Worked problems in minibinder design against thymidylate kinase

Target, thymidylate kinase from Sulfurovum sp. (possibly one domain of it): MYILFEGIDTCGKSTQMELLTQKHPGIITTHEPGGTAFGQQAREILLSDSLRSKRAELLLFLADRAEHYEEVVEPNHDKIVVSDRGFVSGIGYALANGDFDFDELVALNRFALKDHFPDRIILFMTDMETLKQRISEKELDGIELRGLEYLLRVQEHMKESILKLGIPHLFIDATDSIENIHQSILTYLKV
Starting binder, a minibinder of 83 residues: MIIKKFNLDGLEFELYKKDSDDENKKIGILKFKFRGKDVEIIAIYEKIGDKEYDILLVLSEYADYIADKLKDKLKEIFKEVLE

The two are predicted to dock like this:
Amino acid sequence: MYILFEGIDTCGKSTQMELLTQKHPGIITTHEPGGTAFGQQAREILLSDSLRSKRAELLLFLADRAEHYEEVVEPNHDKIVVSDRGFVSGIGYALANGDFDFDELVALNRFALKDHFPDRIILFMTDMETLKQRISEKELDGIELRGLEYLLRVQEHMKESILKLGIPHLFIDATDSIENIHQSILTYLKV
Amino acid sequence: MIIKKFNLDGLEFELYKKDSDDENKKIGILKFKFRGKDVEIIAIYEKIGDKEYDILLVLSEYADYIADKLKDKLKEIFKEVLE
Repeated sequence: MYILFEGIDTCGKSTQMELLTQKHPGIITTHEPGGTAFGQQAREILLSDSLRSKRAELLLFLADRAEHYEEVVEPNHDKIVVSDRGFVSGIGYALANGDFDFDELVALNRFALKDHFPDRIILFMTDMETLKQRISEKELDGIELRGLEYLLRVQEHMKESILKLGIPHLFIDATDSIENIHQSILTYLKV
Repeated sequence: MIIKKFNLDGLEFELYKKDSDDENKKIGILKFKFRGKDVEIIAIYEKIGDKEYDILLVLSEYADYIADKLKDKLKEIFKEVLE
């Protein structure tokens, strides 16, 4: 079973993955980008200042995803594999950052994944009011506000992509308690 | 006020202190240049248990690519600042 944990940063995905593996040590956890030896090299390039083309960036994310699928996901088809990010992050950030077409991004990801999209997606969601409260009790400046607007735009693209593709999913309110979120995930995954 | 300057994987970072009225968190602004742009990320060092703190990054356009490499470094820096 191929499962994604998706969401913008600030949502506690890592904490929830840790709790899940403590409960069920047989679950394989992984991540993108950089979940393979090749992927780690790709991640270093993706984080470098020398990579300037948004198209080159997209293609390198897809190369990482293709290697990760074949090395980590496909060989473990008889197990539960939970990845911290995958193609939903790929589409969400690509739509927020570039002039890419959704159907083209889907086709590219279908190719990278050998037509094997995730079986389940858990999307951690937050809102503007919660983000504002966590950052400051004082008025936000223009850079802070634009940063929050960007994150929520990425989140909206992720949500819309999941819905358009009809992939089984759980939307998590990231403002809920760590324990309540953990129980929701256990219930949803029937583990 | 700059708390710390540091390098990580060829990128130069500056962490600035931001005032917070909440005794259970420290807030900073992380500034760096990435792909020809000035980037700012808000880093929140926040209490999650009686003895434990975690770093939350409120990301800008590029910060998600960098979040995992930054969090461990930022935890070190914020721990030093608390002492």

Thymidylate kinase adds a phosphate to dTMP, a step on the way to the DNA building block dTTP. Every structure and every binding effect discussed here was predicted by computer, and none was measured.

Consider the site first. The target offers a mixed surface. Greasy patches lie around Leu46, Leu47 and Phe61, and around Tyr150 and Leu151. Among them sit charged residues: Asp9, Arg43, Glu57, Arg85, Arg134 and Glu144. The binder covers this surface with strands 3 to 5, the loops beside them, and one face of helix 1. In the starting model, binder Lys18 pairs with target Glu144, binder Arg35 with target Glu57, and binder Lys71 with target Asp9. Binder Tyr65 lies against target Leu47, Glu57 and Phe61. The starting binder is our first template. A variant replaces it only if it is predicted to do better.

1. Problem: Leu56 sits on strand 5 and Tyr65 on helix 1 of the binder. What happens with Leu56Glu/Tyr65Val? Solution: The variant is expected to bind about as well as the template, which stays. Leu56 packs on target Arg134; Glu56 forms a salt bridge with it and also hydrogen-bonds to the backbone of target Thr10. Tyr65 gives up its hydrogen bond to target Glu57, while Val65 rests on target Leu46 and Phe61. Perhaps the new polar contacts offset the lost ones.

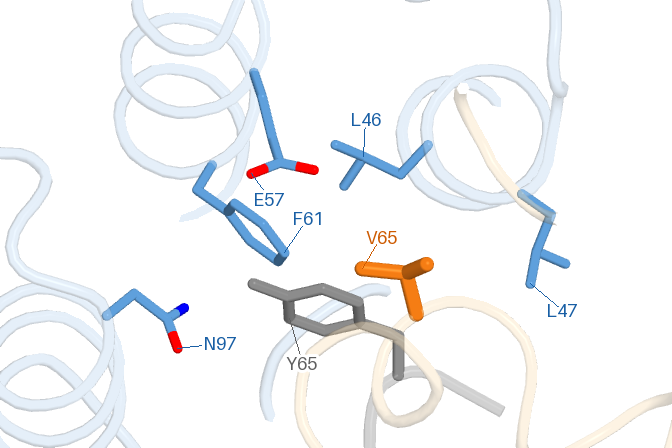
Close-up of Tyr65Val, with the old side chain gray, the new one orange and target residues Leu46, Leu47, Glu57, Phe61 and Asn97 blue. Here and below, any dashes link polar atoms that lie close in one sampled model; the text follows the consensus of the predictions, so the two can differ.

2. Problem: Now take four mutations together, Leu56Phe/Leu57Met/Glu61Asp/Asp64Tyr, on strand 5, the following loop and the start of helix 1. Is the exchange worthwhile? Solution: By the score the variant is superior, and it becomes the template. Phe56 reaches target Thr10, Leu131, Arg134 and Ile135, where Leu56 met only Arg134. Met57 gains a backbone hydrogen bond to target Asp9, but Asp61 loses the one Glu61 made to target Tyr150. Asp64 had a salt bridge with target Arg85 and a hydrogen bond to target Tyr93; Tyr64 instead packs on both, and on Phe61 and Ser89. The larger aromatic surfaces may help, though the four mutations cannot be separated.

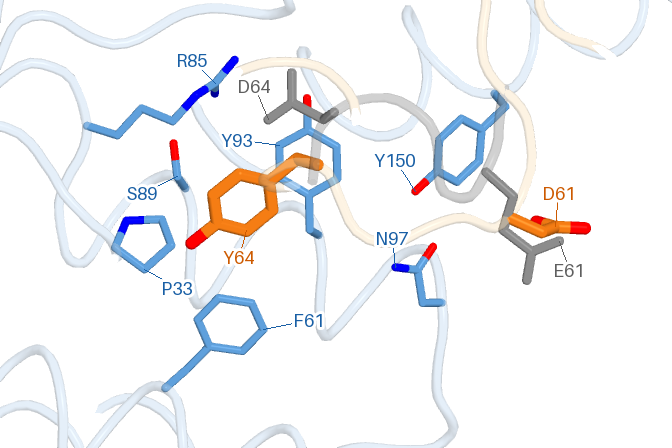
Close-up of Asp64Tyr and Glu61Asp beside target Pro33, Phe61, Arg85, Ser89, Tyr93, Asn97 and Tyr150.

3. Problem: In the template, binder Lys25 hydrogen-bonds to the backbone of target Gln133 and Arg134, Leu59 packs on target Leu151, Tyr62 only grazes target Tyr150, and Asp68 pairs with target Arg85. What does Lys25Arg/Leu59Ile/Tyr62Glu/Asp68Asn do? Solution: This variant is expected to be a weaker binder, so the template stays. The model gives no reliable placement for it, and no new contacts can be read. Asn68 has no charge to offer Arg85, which may contribute, but the blame cannot be assigned.

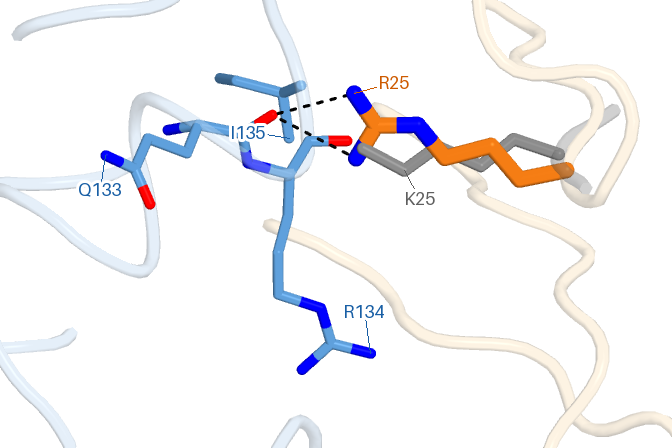
Close-up of Lys25Arg beside target Gln133, Arg134 and Ile135.

4. Problem: Leu59 lies in the loop before helix 1, and Lys69 lies on the helix near target Arg43, a residue of like charge. What follows from Leu59Pro/Lys69Leu? Solution: A stronger binder is expected, and the variant becomes the template. Pro59 keeps the packing on target Leu151. Leu69 packs on target Pro33, Arg43 and Leu47, and its backbone hydrogen-bonds to Arg43. Removing a positive charge beside Arg43 is a plausible gain, although the proline came with it.

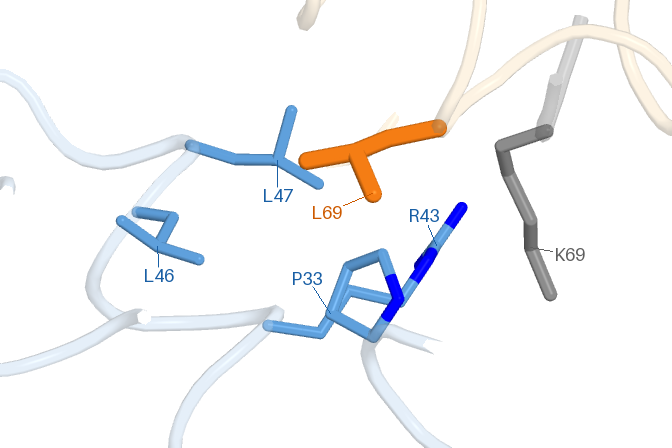
Close-up of Lys69Leu beside target Pro33, Arg43, Leu46 and Leu47.

5. Problem: Binder Asp21 hydrogen-bonds to the backbone of target Glu137 despite their like charges, and Tyr64 packs on target Tyr93, Asn97 and Tyr150. How does Asp21Gly/Tyr64Asp fare? Solution: It is inferior by the score, and the template is kept. Gly21 has no lasting contact with the target. Asp64 hydrogen-bonds to target Tyr93 and packs on it and on Leu151, but leaves Asn97 and Tyr150. A small charged side chain probably covers this aromatic patch less well than tyrosine.

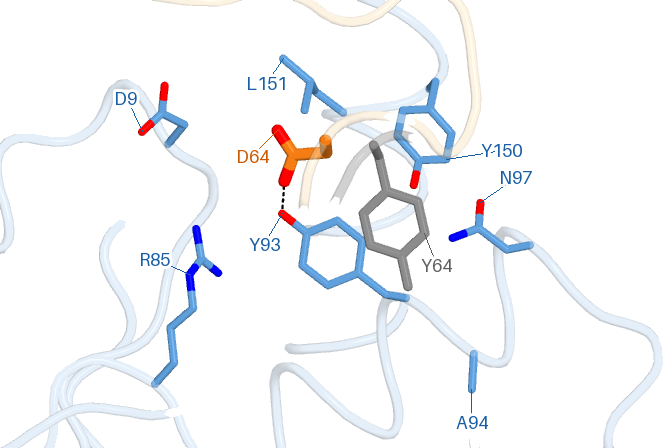
Close-up of Tyr64Asp beside target Asp9, Arg85, Tyr93, Ala94, Asn97, Tyr150 and Leu151.

6. Problem: Return to strand 3, where Lys25 holds the backbone of target Gln133 and Arg134, and to Met57 on strand 5, which has only slight contact with target Asp9 and Leu151. Does Lys25Ser/Met57Tyr improve matters? Solution: No; weaker binding is expected, and the template stands. Ser25 loses both hydrogen bonds and merely grazes target Ser136. Tyr57 makes as little contact as Met57 did. The serine is probably too short to replace lysine here.

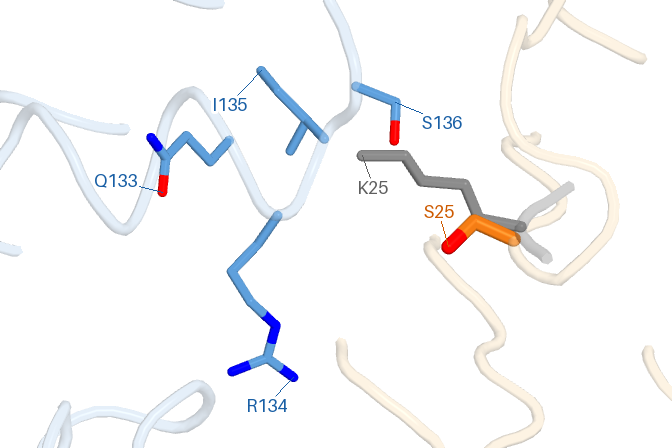
Close-up of Lys25Ser beside target Gln133, Arg134, Ile135 and Ser136.

7. Problem: Two binder positions approach target Asp9: Met57, lightly, and Lys71 on helix 1, through a salt bridge. What is the effect of Met57Ser/Lys71Thr? Solution: The score puts this variant below the template, which remains. Ser57 gains a backbone hydrogen bond to Asp9, while Thr71 has no steady contact with the target. Threonine is uncharged and cannot restore the salt bridge, a likely part of the loss.

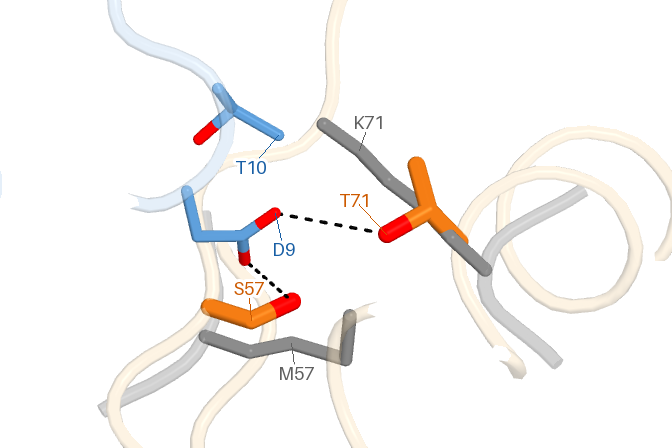
Close-up of Met57Ser and Lys71Thr beside target Asp9 and Thr10.

8. Problem: Binder Arg35 pairs with target Glu57 and hydrogen-bonds to the backbone of target Leu46, Ser48 and Leu51. Tyr65 packs on target Leu46, Glu57 and Phe61. What comes of Asp21Arg/Arg35Trp/Tyr64Thr/Tyr65Met? Solution: A far weaker binder is expected, and the template is unchanged. No trustworthy pose is available, so the new contacts are unknown. Tryptophan cannot form arginine's salt bridge, which may matter, but four mutations changed at once.

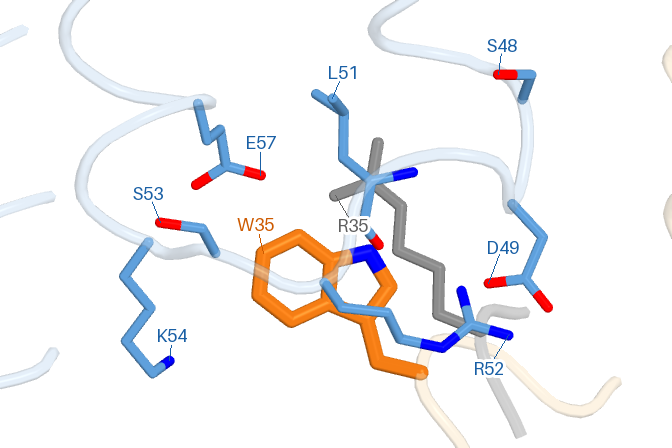
Close-up of Arg35Trp beside target Ser48, Asp49, Leu51, Arg52, Ser53, Lys54 and Glu57.

9. Problem: Suppose Tyr64, packed between target Tyr93, Asn97 and Tyr150, loses its aromatic ring in Met57His/Tyr64Ile. What then? Solution: The variant is far inferior by the score, and we keep the template. Again the modelled placement is too uncertain to show what replaces the old contacts. Isoleucine is greasy but not aromatic, which may suit the two target tyrosines less well; His57 could also share the blame.

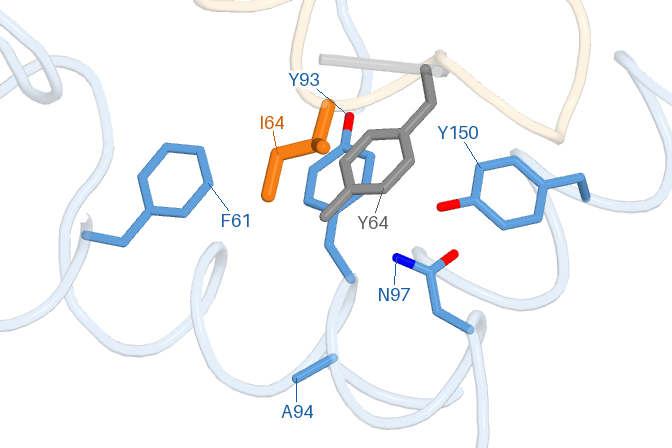
Close-up of Tyr64Ile beside target Phe61, Tyr93, Ala94, Asn97 and Tyr150.

10. Problem: Next come Lys18His/Ile55Tyr/Met57His/Tyr64Arg. In the template, Lys18 pairs with target Glu144 and Ile55 has no steady contact. Can the interface absorb all four? Solution: Apparently not: predicted binding is much weaker, and the template holds. With no dependable pose, the contacts do not explain the result. One possible factor is the positive charge that Arg64 brings to a largely aromatic patch.

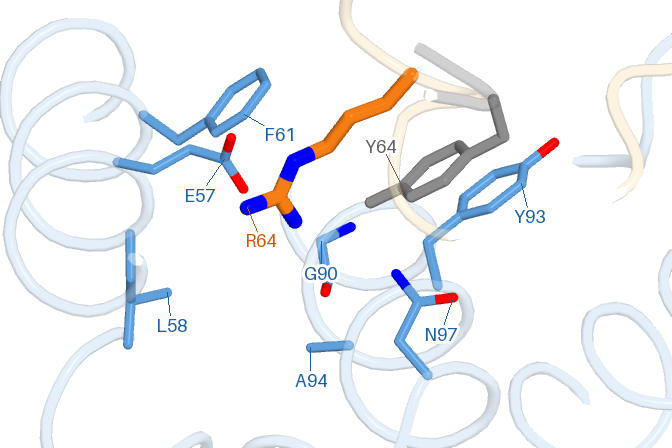
Close-up of Tyr64Arg, laid onto the earlier design's pose, beside target Glu57, Leu58, Phe61, Gly90, Tyr93, Ala94 and Asn97.

11. Problem: What if position 64 keeps its ring but loses its hydroxyl, in Phe34Leu/Tyr64Phe? Solution: Expected binding is essentially level, and the template stays. Phe64 still packs on target Tyr93 and Tyr150 and now also meets Ile8, Arg85, Leu151, Val154 and Met158. Leu34 moves from target Leu47 to Asp49. Elsewhere, binder Asp9 loses its salt bridge with target Arg43, and Tyr65 its hydrogen bond to Glu57. The broader greasy contact may be balanced by these losses.

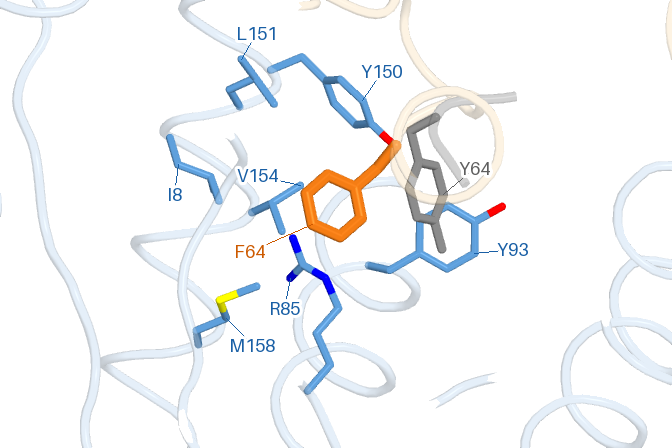
Close-up of Tyr64Phe beside target Ile8, Arg85, Tyr93, Tyr150, Leu151, Val154 and Met158.

12. Problem: Consider two conservative mutations, Lys25Arg/Tyr65Phe. One keeps the positive charge, the other keeps the ring. Do they matter? Solution: Hardly; the variant ranks alongside the template, which is retained. Arg25 preserves the hydrogen bonds to the backbone of target Gln133 and Arg134. Phe65 keeps the packing on target Leu46, Glu57 and Phe61, losing only the hydrogen bond to Glu57. Similar side chains seem able to do similar work here.

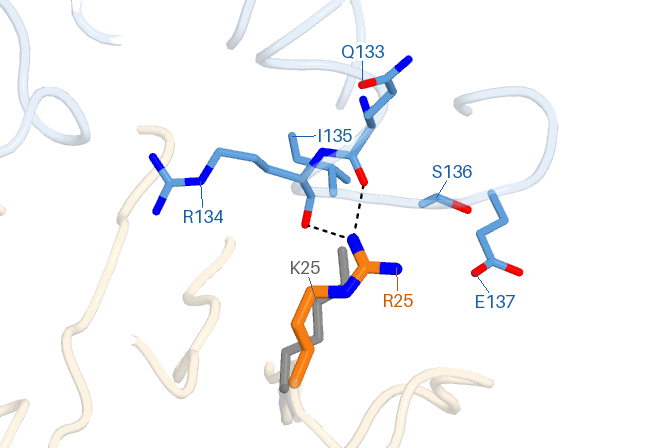
Close-up of Lys25Arg beside target Gln133, Arg134, Ile135, Ser136 and Glu137.

13. Problem: Now reverse the chemistry at two positions with Lys25Val/Tyr64Lys, so that a charge disappears from strand 3 and another appears on helix 1. What is the prediction? Solution: Much weaker binding, so the template remains. The model does not settle on a pose. Valine's side chain cannot make the hydrogen bonds of Lys25, and Lys64 has no ring; either could contribute.

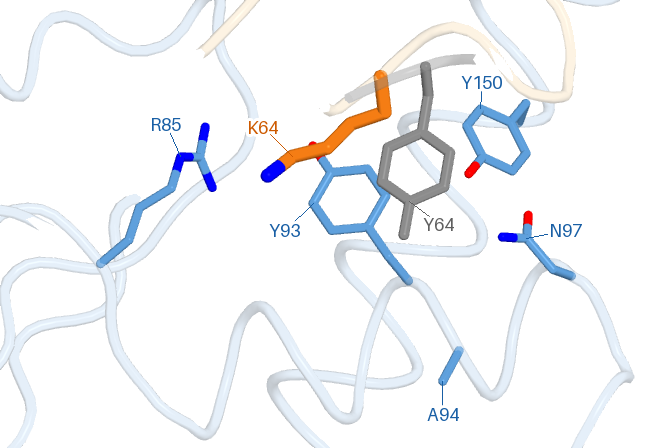
Close-up of Tyr64Lys beside target Arg85, Tyr93, Ala94, Asn97 and Tyr150.

14. Problem: Binder Asp9 pairs with target Arg43 and packs on target Leu47, whereas Lys75, on helix 1, has no steady contact. What should we expect of Asp9Glu/Lys75Tyr? Solution: The variant is superior by the score and becomes the template. Yet Glu9 makes the same contacts as Asp9, and Tyr75 touches nothing steadily. The listed contacts therefore do not explain the gain.

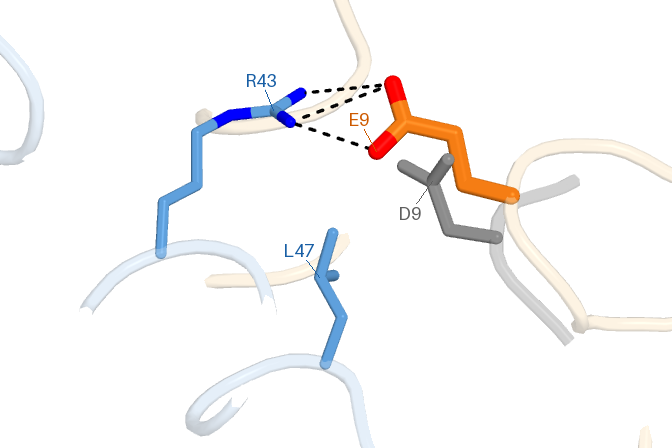
Close-up of Asp9Glu beside target Arg43 and Leu47.

15. Problem: Tyr65 hydrogen-bonds to target Glu57 and to the backbone of target Leu46, and Ile55 has a backbone hydrogen bond to target Thr10. Is Ile55Phe/Tyr65Ile a good trade? Solution: Yes, stronger binding is expected, and this is the new template. Ile65 drops the hydrogen bonds but still packs on target Leu46, Glu57 and Phe61. Phe55 has no steady contact. Tyr64 gains a hydrogen bond to Glu57, while Glu9 loses its salt bridge with Arg43. A greasy side chain plausibly suits Leu46 and Phe61, though Phe55 may contribute too.

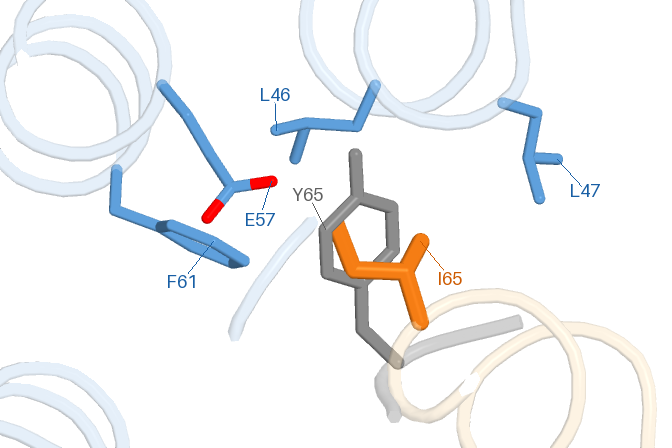
Close-up of Tyr65Ile beside target Leu46, Leu47, Glu57 and Phe61.

16. Problem: Can larger rings help in Glu46Trp/Tyr64His/Asp68Gln/Leu69Phe? Solution: The set is far inferior by the score, and the template stays. Trp46 packs on target Arg134, and Phe69 adds contacts with Leu46 and Phe61. But His64 keeps only Tyr93 and the hydrogen bond to Glu57, Gln68 loses the salt bridge with Arg85, and the whole binder shifts, costing Arg35 some of its contacts. The lost charge pair may matter, but no single mutation can be singled out.

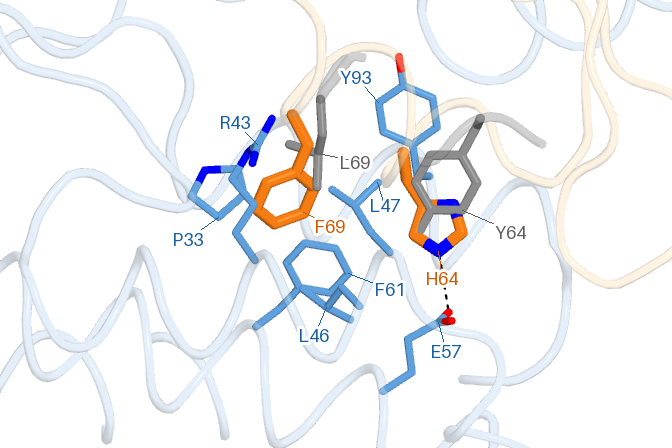
Close-up of Leu69Phe and Tyr64His beside target Pro33, Arg43, Leu46, Leu47, Glu57, Phe61 and Tyr93.

17. Problem: What does Arg35His/Gly36Asn/Tyr64Asp/Leu69Arg do to the loop and helix? Solution: Binding is expected to be far weaker, and the template is kept. His35 retains several contacts around target Asp49 to Arg52 but not the salt bridge with Glu57. Asp64 packs on Tyr93 alone. Arg69 pairs with target Glu44 yet sits near Arg43, where like charges probably repel. The mutations' separate effects remain unknown.

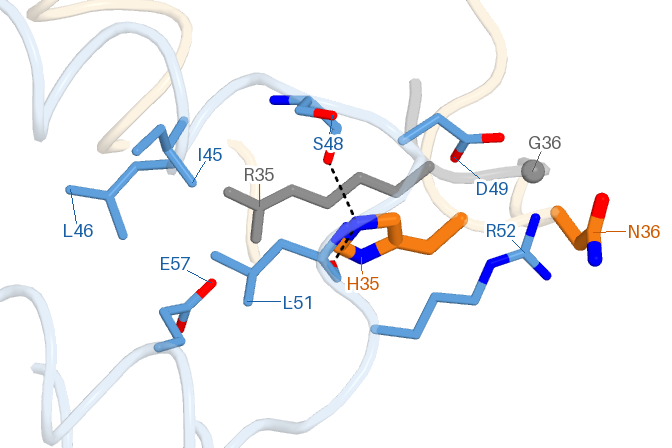
Close-up of Arg35His and Gly36Asn beside target Ile45, Leu46, Ser48, Asp49, Leu51, Arg52 and Glu57.

18. Problem: Finally, add negative charge with Ser60Glu/Lys73Glu, at two positions with little or no contact. Does it pay? Solution: The score hardly distinguishes the variant from the template, which stays. Glu73 forms a salt bridge with target Arg43, and Glu60 only grazes target Ile143. Meanwhile Ile65 loses its packing on target Leu46, which may offset the new pair.

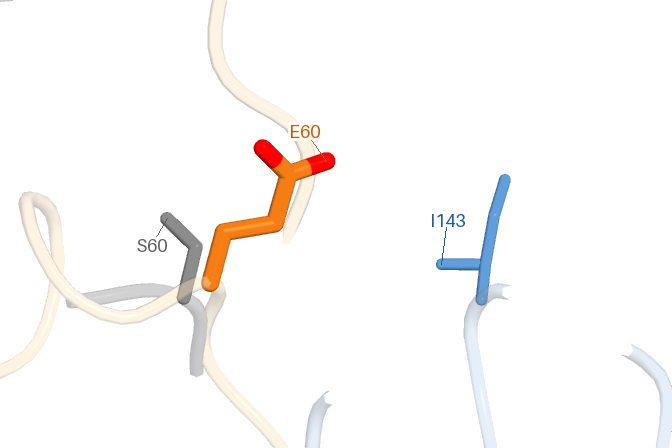
Close-up of Ser60Glu beside target Ile143.

The best design is thus the template set in trial 15, and it is predicted to be a far stronger binder than the starting one.

Final binder: MIIKKFNLEGLEFELYKKDSDDENKKIGILKFKFRGKDVEIIAIYEKIGDKEYDFFMVPSDYAYIIADLLKDKLYEIFKEVLE

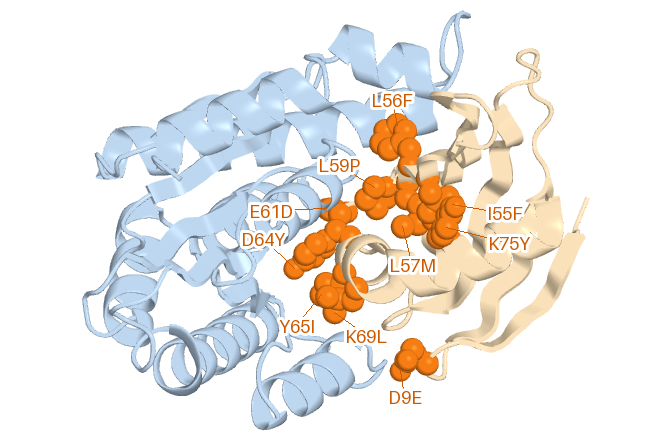
The whole final complex, with the target pale blue, the binder pale orange and the side chains that differ from the start shown as orange spheres.

What, then, does this target want from a binder? The predictions favor an aromatic side chain at position 64, against target Tyr93 and Tyr150: tyrosine serves, phenylalanine ranks level, and every set with another residue there after tyrosine arrived did worse. At 65, a greasy side chain against Leu46 and Phe61 is favored; isoleucine came with a gain, while valine and phenylalanine held level. Leucine at 69 suits Pro33 and Leu47 beside Arg43, and phenylalanine at 56 covers Leu131 and Arg134. Position 25 calls for a long, positively charged side chain to reach the backbone of Gln133 and Arg134. Arginine at 35, to pair with Glu57, aspartate at 68, for Arg85, and lysine at 71, for Asp9, also look worth keeping. Avoid a positive charge near Arg43, and avoid short or uncharged replacements at the charged contacts. Since every trial combined mutations, these remain leanings rather than proofs, and each deserves a test on its own.